# Designing an antibody Fv against aconitate hydratase 2

Target, aconitate hydratase 2 from Gammaproteobacteria (possibly one domain of it): MLADYKQHSAERAEKGIPPKPLTAEQVAQLVKLLQSAVPEEGDLLLQLLTHHVPSGVDDAAKIKAEFLDHIAQQKADSPLITREEAVRLLGTMQGDITYSH

Starting Fv, with heavy chain (HC) and light chain (LC) each numbered sequentially: VH: EVQLQESGPSLVKPSQTLSLTCSVTGDSVKSGSWSWIRKFPGNKLEYMGYISFSGRTRYHPSLKSRISITRDTSKNQHYLQLSSVTTEDTATYYCANFPLDYWGEGTLVTVSA VL: DIVLTQSPATLSVTPGDSVSLSCRASQSVLDFIHWYQQKSHESPRLLIKYTNERMSGIPSRFSGSGSGTDFTLSINSVETEDFGMYFCQQTYFYPKTFGGGTKLEIK

Here is the predicted structure of the unmutated complex.
């Protein structure tokens, strides 16, 4: 996932356009990487989770929100994301005019 | 190639602290995350906890008051301490990396009076 | 804690038989199920991660399937070296938990 994303991001940057938002499959893979993270890629993984997931009712946003909620409730764990950070990130998703119904 | 080896006492008396060392070769303890797992008589496995590359620890809730996982990056080792042991802590103890694709050989620890 | 129930507890087979080992979770663990083999006097060996991703060096007769709460390890044409204990593990929820194991033994 990361190597392909880096290449995609570099190709789009040459054209002066942002990388595409992550798909639901990519976010599911990102969750696996966040639970097994290595130190040299940790900052990139957090950046992707924070800034590159579609907002709203997209399935990608649902996967992100469920994972963060599980960390915030201390039901899941990541070596990269504390409970306090998960709560903060969930708060920013609510501020992005998210509709969950 | 990553190799892990447990060392420590094979017999511990009740109420004492169980202390085990995991020696790591082929990788740096500082750059990895490291786990302890135990296997009870009767083949029940328990994930005890880990220490991450940033030094953060997470422990099984049932062990939280008695367990400590630490590391010494200069010796390339990580450690398990389990206080106030009882005979119910008799098990084979394994160290492993996180996410458990490399395991030590395991060491049997018996808690007996 | 997530409870993983493995069945059967013991499976007696003849080499050449094909078998399925079950792992059922007390709630959905997505695809975060991993399978380990442990032979007598050996450390556990990771066979399959994330339900169906076979580890390098693991024979193709091993495969995994399932999702959510119901998972299966399949062994096509069991070989004599396959006898031992098999454990499933979930890693999505804290704490990480193992199943009680299935003993695969010669009939």

Every structure and binding outcome here comes from computational prediction, not from measurement.

## The light-chain loops

What does LC T51D/R54L do to the starting design?

Result: The mutant ranks about the same, so the starting design remains the current lead. Neither CDR-L2 position touches the target steadily, before or after, which probably explains why the shift in charge matters so little.

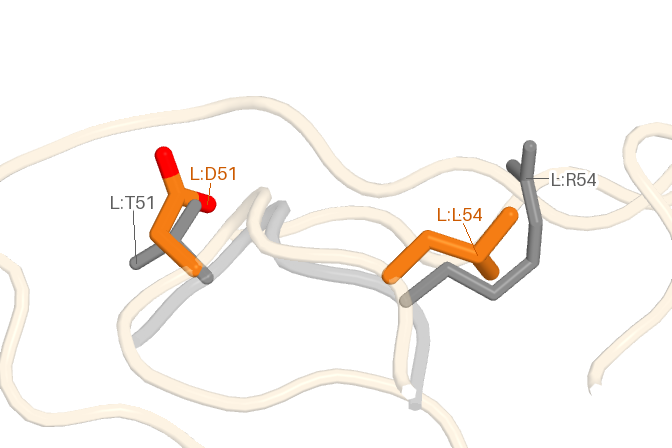
LC T51D/R54L, with old side chains gray and new ones orange; target residues, blue in these close-ups, are too distant to appear. Each close-up shows one of several predicted models, with close polar atoms joined by dashes; some don't hold up in repeat predictions, and the text doesn't count them.

How does LC T51D/F93Y compare?

Result: Predicted binding is weaker, and the edits are dropped. In CDR-L3, LC F93 rests against target H70 and K75, whereas tyrosine keeps only K75. LC Y50 gains a hydrogen bond to the target K32 backbone. Since LC D51 again makes no steady contact, the added hydroxyl at LC 93 is the likelier cause.

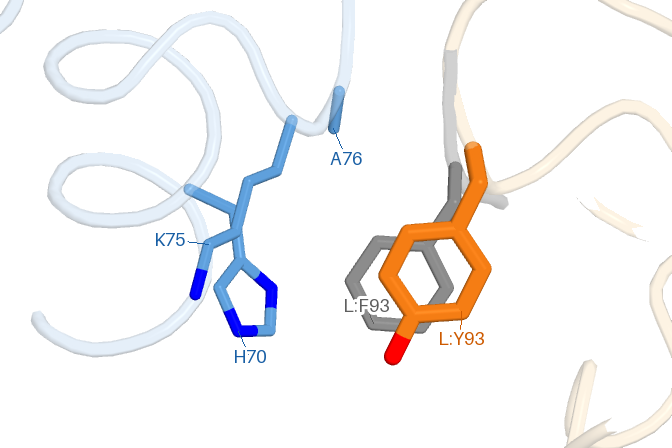
LC F93Y with target H70, K75 and A76.

## Around target H70 and D77

What follows from HC R56T/LC Y92L?

Result: This mutant ranks far worse and is set aside. In the current lead, HC R56 of CDR-H2 forms a salt bridge with target D77 and a hydrogen bond to the S78 backbone. LC Y92 lies against target F67 and H70, hydrogen-bonding to H70 and, through its backbone, to Q35. Threonine lacks arginine's charge and reach, and leucine lacks tyrosine's ring and hydroxyl. Either loss could explain why no reliable pose emerges.

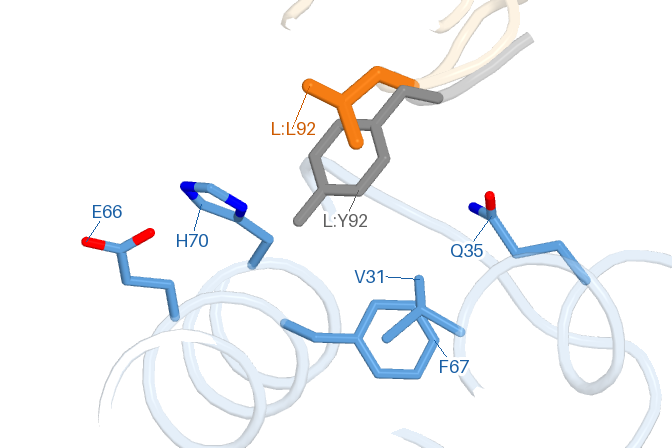
LC Y92L, overlaid on the earlier design's pose, with target V31, Q35, E66, F67 and H70.

Where does HC F98H/LC Y94W rank?

Result: It ranks better and becomes the current lead. LC W94 keeps the backbone-to-backbone hydrogen bond with target K75, while its larger ring packs against D77 instead of A76. In CDR-H3, HC H98 gives up phenylalanine's contacts with target S36 and P79 and only grazes Q35. HC R56 and R58 gain hydrogen bonds to the backbone of target P79 and Q74, respectively. A closer fit around this target loop may explain the gain, though neither edit is tested alone.

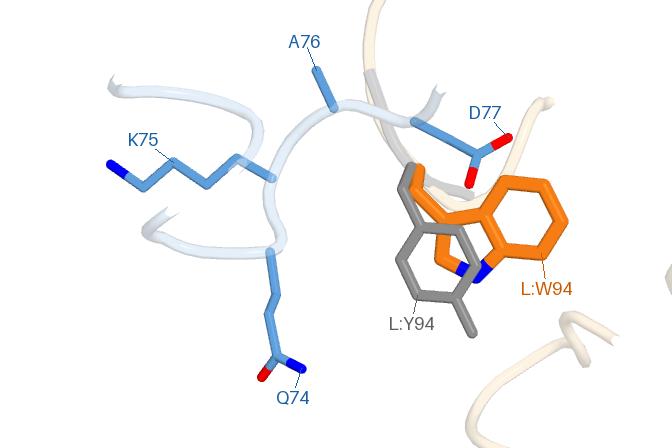
LC Y94W with target Q74, K75, A76 and D77.

What happens with HC S52G/F53Y and LC Y92V?

Result: Predicted binding is far weaker, so the current lead stays. The mutant has no dependable pose. HC S52 only brushes target P79, but glycine could loosen CDR-H2. HC F53 covers target A37, V38, P39 and L80, a nonpolar patch that may not suit a hydroxyl. Valine at LC 92 cannot supply tyrosine's hydrogen bond to target H70. The three effects cannot be separated.

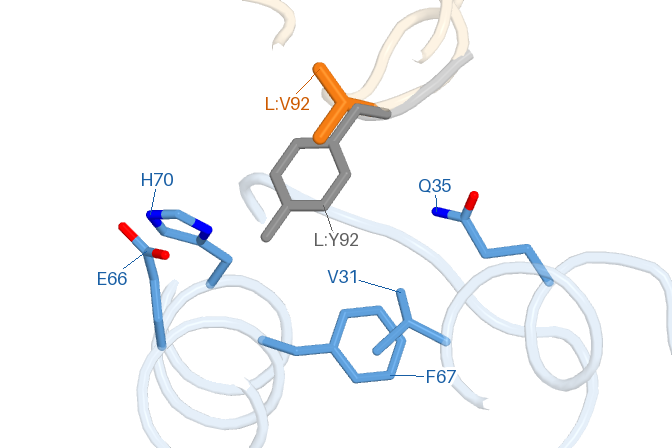
LC Y92V, overlaid on the earlier design's pose, with target V31, Q35, E66, F67 and H70.

How does HC F53I/R58E with LC Y50D fare?

Result: It ranks far worse and is discarded. HC R58 forms a salt bridge with target D77, so glutamate would bring like charges together. The other edits remove the HC F53 ring from the nonpolar patch and the LC Y50 ring from target K32. Repulsion is a plausible cause, but the model cannot place the mutant with confidence.

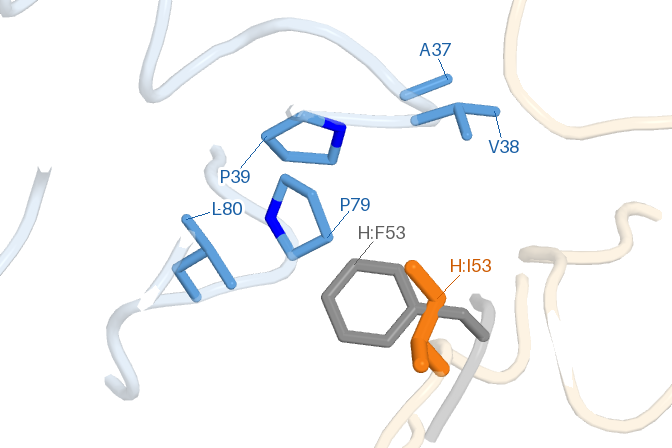
HC F53I with target A37, V38, P39, P79 and L80.

What is the effect of HC Y50F/R58Q?

Result: Predicted binding is again far weaker, and the current lead is unchanged. Both original residues hold target D77, HC Y50 by a hydrogen bond and HC R58 by its salt bridge. Phenylalanine removes the hydroxyl and glutamine the charge, and no convincing pose remains. This suggests that the carboxylate needs polar partners, without showing which matters more.

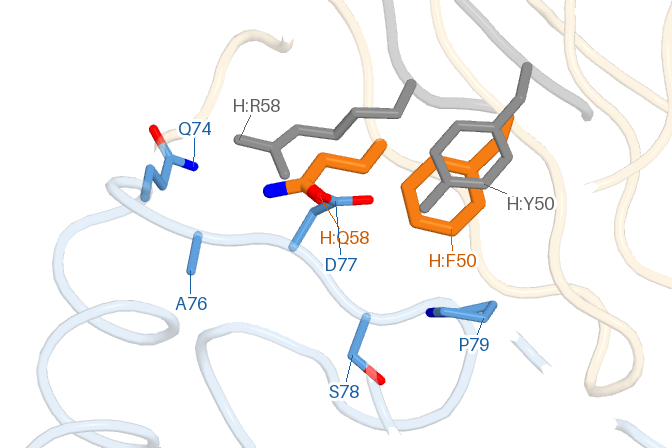
HC Y50F/R58Q with target Q74, A76, D77, S78 and P79.

What comes of LC D31N/W94G?

Result: The mutant ranks far worse, and neither edit is kept. Asparagine cannot make the salt bridge that LC D31, in CDR-L1, forms with target K32. Glycine removes the ring lying against target D77, and its flexibility might unsettle the backbone bond to K75. The pose is too uncertain to show what survives.

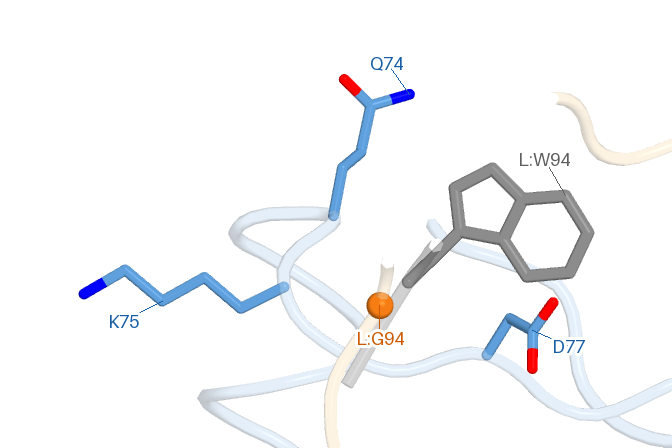
LC W94G with target Q74, K75 and D77.

## Around target K32 and Q35

How does HC R58K/LC F32Y rank?

Result: Predicted binding is about the same, so the current lead stands. HC K58 preserves the salt bridge to target D77 but loses the bond to the Q74 backbone, suggesting that charge is the main need here. LC Y32 still packs against target K32 and Q35 and adds a hydrogen bond to Q35. Binder contacts with target V38, F67 and the P79 backbone are lost, so gains and losses may cancel.

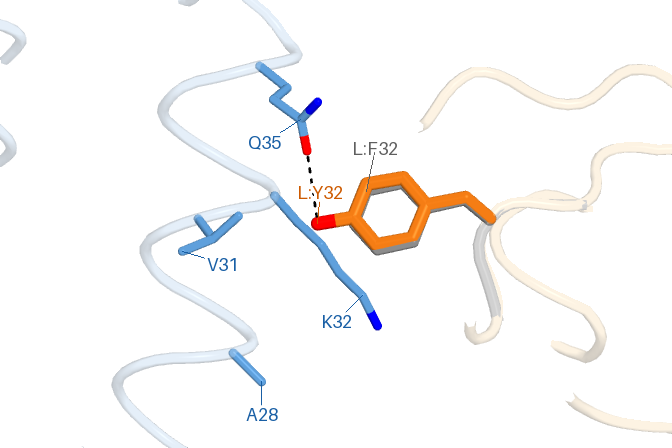
LC F32Y with target A28, V31, K32 and Q35.

And HC P99F/LC F32Y?

Result: The ranking hardly moves, and the edits are not carried forward. HC F99 reaches target S36, where proline has no steady contact. LC Y32 again hydrogen-bonds to target Q35, though it now packs only against K32. HC R58 and LC W94 pick up contacts with target A76, while LC Y92 loses F67. Added contacts evidently need not improve a design.

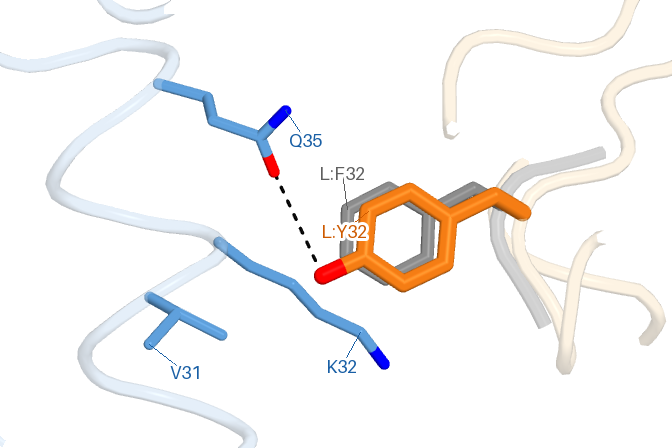
LC F32Y with target V31, K32 and Q35.

What does HC V29R/H98Y with LC F32W bring?

Result: Predicted binding is stronger, making this mutant the current lead. HC Y98 packs against target Q35 and P79 and gives D77 another hydrogen bond, reaching residues that histidine misses. LC W32 spreads its broader ring over target V31 as well as K32 and Q35. HC R29, in CDR-H1, only skims target V38, and valine there has no steady contact. HC F53 loses target V38, and LC Y92 loses F67. The aromatic edits look like the main contributors, but neither is isolated.

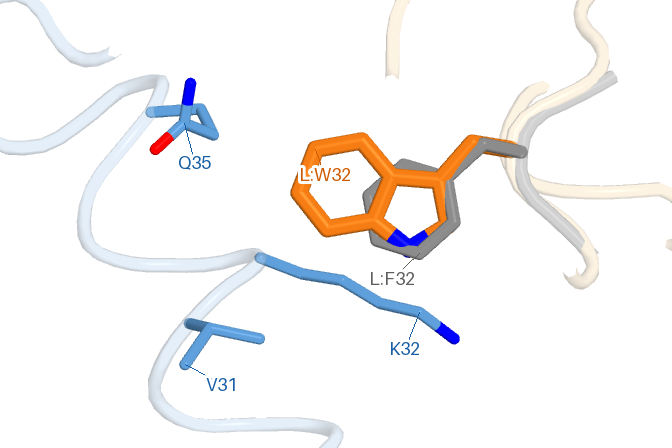
LC F32W with target V31, K32 and Q35.

How does LC D31E/Y92I/F93E compare?

Result: It ranks far worse, leaving the current lead in place. LC E31 retains the charge that pairs with target K32, at a longer reach. The other edits remove the CDR-L3 rings lying against target H70, along with tyrosine's hydrogen bond. Glutamate at LC 93 could in principle pair with target K75, yet no trustworthy pose appears. Losing the rings is the likelier explanation.

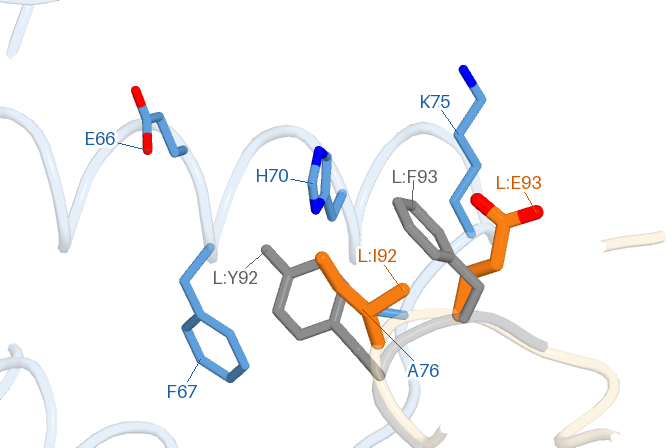
LC Y92I/F93E with target E66, F67, H70, K75 and A76.

## The heavy-chain loops near target P79

What happens with HC S33N/P99T?

Result: The mutant ranks better and takes over as the current lead. HC N33 packs against target P79, which the shorter serine hardly reaches. HC P99 touches target S36 in the preceding lead, and threonine adds Q35. These modest polar side chains may fill out the interface without crowding it, though their separate shares are unknown.

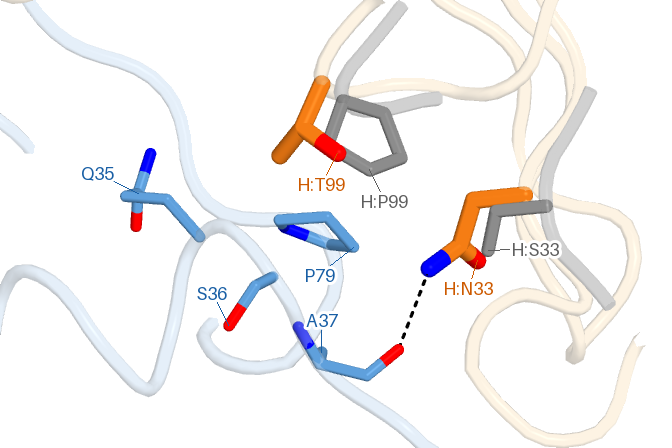
HC S33N/P99T with target Q35, S36, A37 and P79.

Where does HC Y98H/LC W32Y land?

Result: Predicted binding is weaker, so both edits are dropped. HC H98 hydrogen-bonds to the target Q35 backbone but loses tyrosine's packing and its bond to D77. LC Y32 keeps target K32 and trades packing on V31 and Q35 for a hydrogen bond to Q35. LC W94 gains target A76, but HC N33 loses P79 and LC Y92 its bond to H70. The smaller rings appear to cover this surface less well.

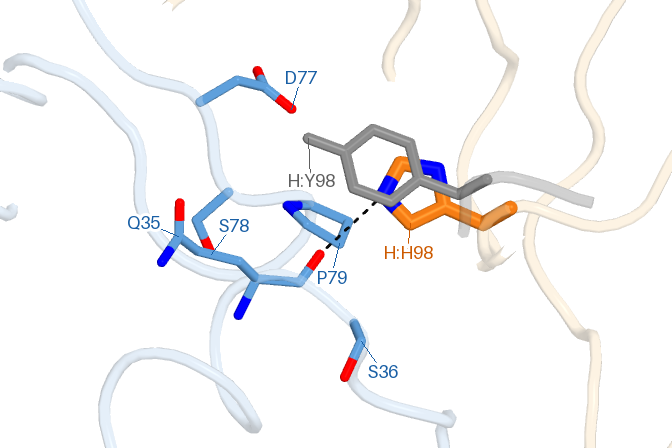
HC Y98H with target Q35, S36, D77, S78 and P79.

What is the outcome of HC F53W/Y98L?

Result: It ranks worse, and the current lead is retained. HC W53 touches target L80 as well as P39, the only residue phenylalanine now packs against. HC L98 keeps target P79 but loses Q35 and cannot hydrogen-bond to D77. HC N33 also loses P79, and HC R58 its bonds to the target Q74 and A76 backbone. Removing tyrosine plausibly drives the decline, although tryptophan's bulk could contribute.

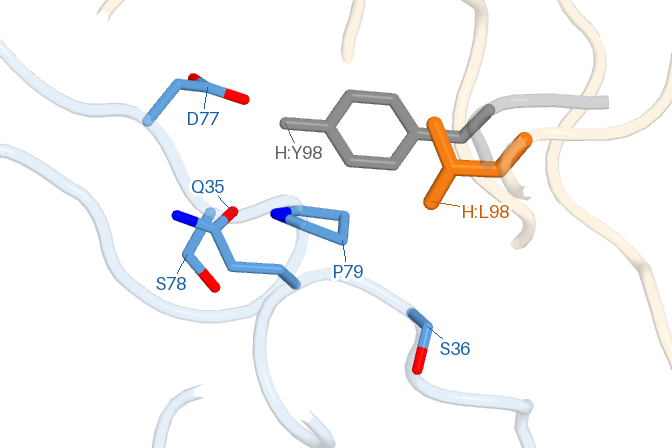
HC Y98L with target Q35, S36, D77, S78 and P79.

## What this target wants

The best design carries HC V29R/S33N/F98Y/P99T and LC F32W/Y94W. It ranks far better than the start, with a confidently predicted interface.

Its sequence: VH: EVQLQESGPSLVKPSQTLSLTCSVTGDSRKSGNWSWIRKFPGNKLEYMGYISFSGRTRYHPSLKSRISITRDTSKNQHYLQLSSVTTEDTATYYCANYTLDYWGEGTLVTVSA VL: DIVLTQSPATLSVTPGDSVSLSCRASQSVLDWIHWYQQKSHESPRLLIKYTNERMSGIPSRFSGSGSGTDFTLSINSVETEDFGMYFCQQTYFWPKTFGGGTKLEIK

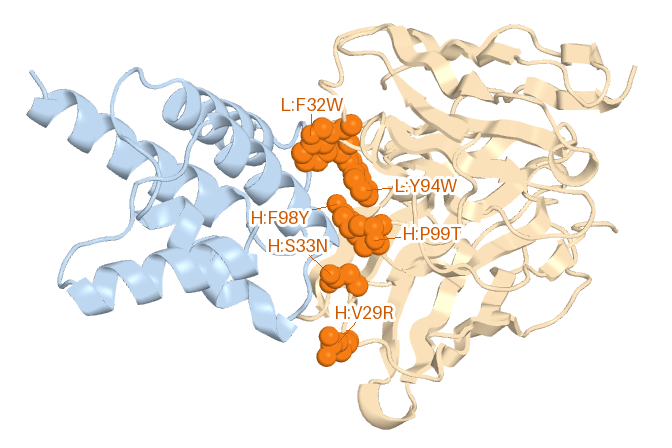
The final complex, with the target pale blue, the binder pale orange and side chains changed from the start as orange spheres.

The predictions favor surrounding target D77 with tyrosine hydroxyls at HC 50 and 98 and a positive charge at HC 58, where lysine also appears tolerated. Along the same target loop, they favor LC W94 against D77 with its backbone bonded to K75, HC N33 against P79, and HC R56 bonded to the P79 backbone and touching T82.

On the target's helices, the favored partners are LC D31 for K32, broad rings at LC W32 and Y50 for the surface around K32, and LC Y92 and F93 for H70. HC T99 fits against target Q35 and S36, and HC F53 against P39.

The predictions argue against neutralizing the binder's salt-bridging residues, placing an acid beside target D77, or replacing interface rings with aliphatic residues or glycine. Every mutant lacking LC Y92 ranks far worse. Because all edits come in combinations, these preferences for individual positions remain inferences.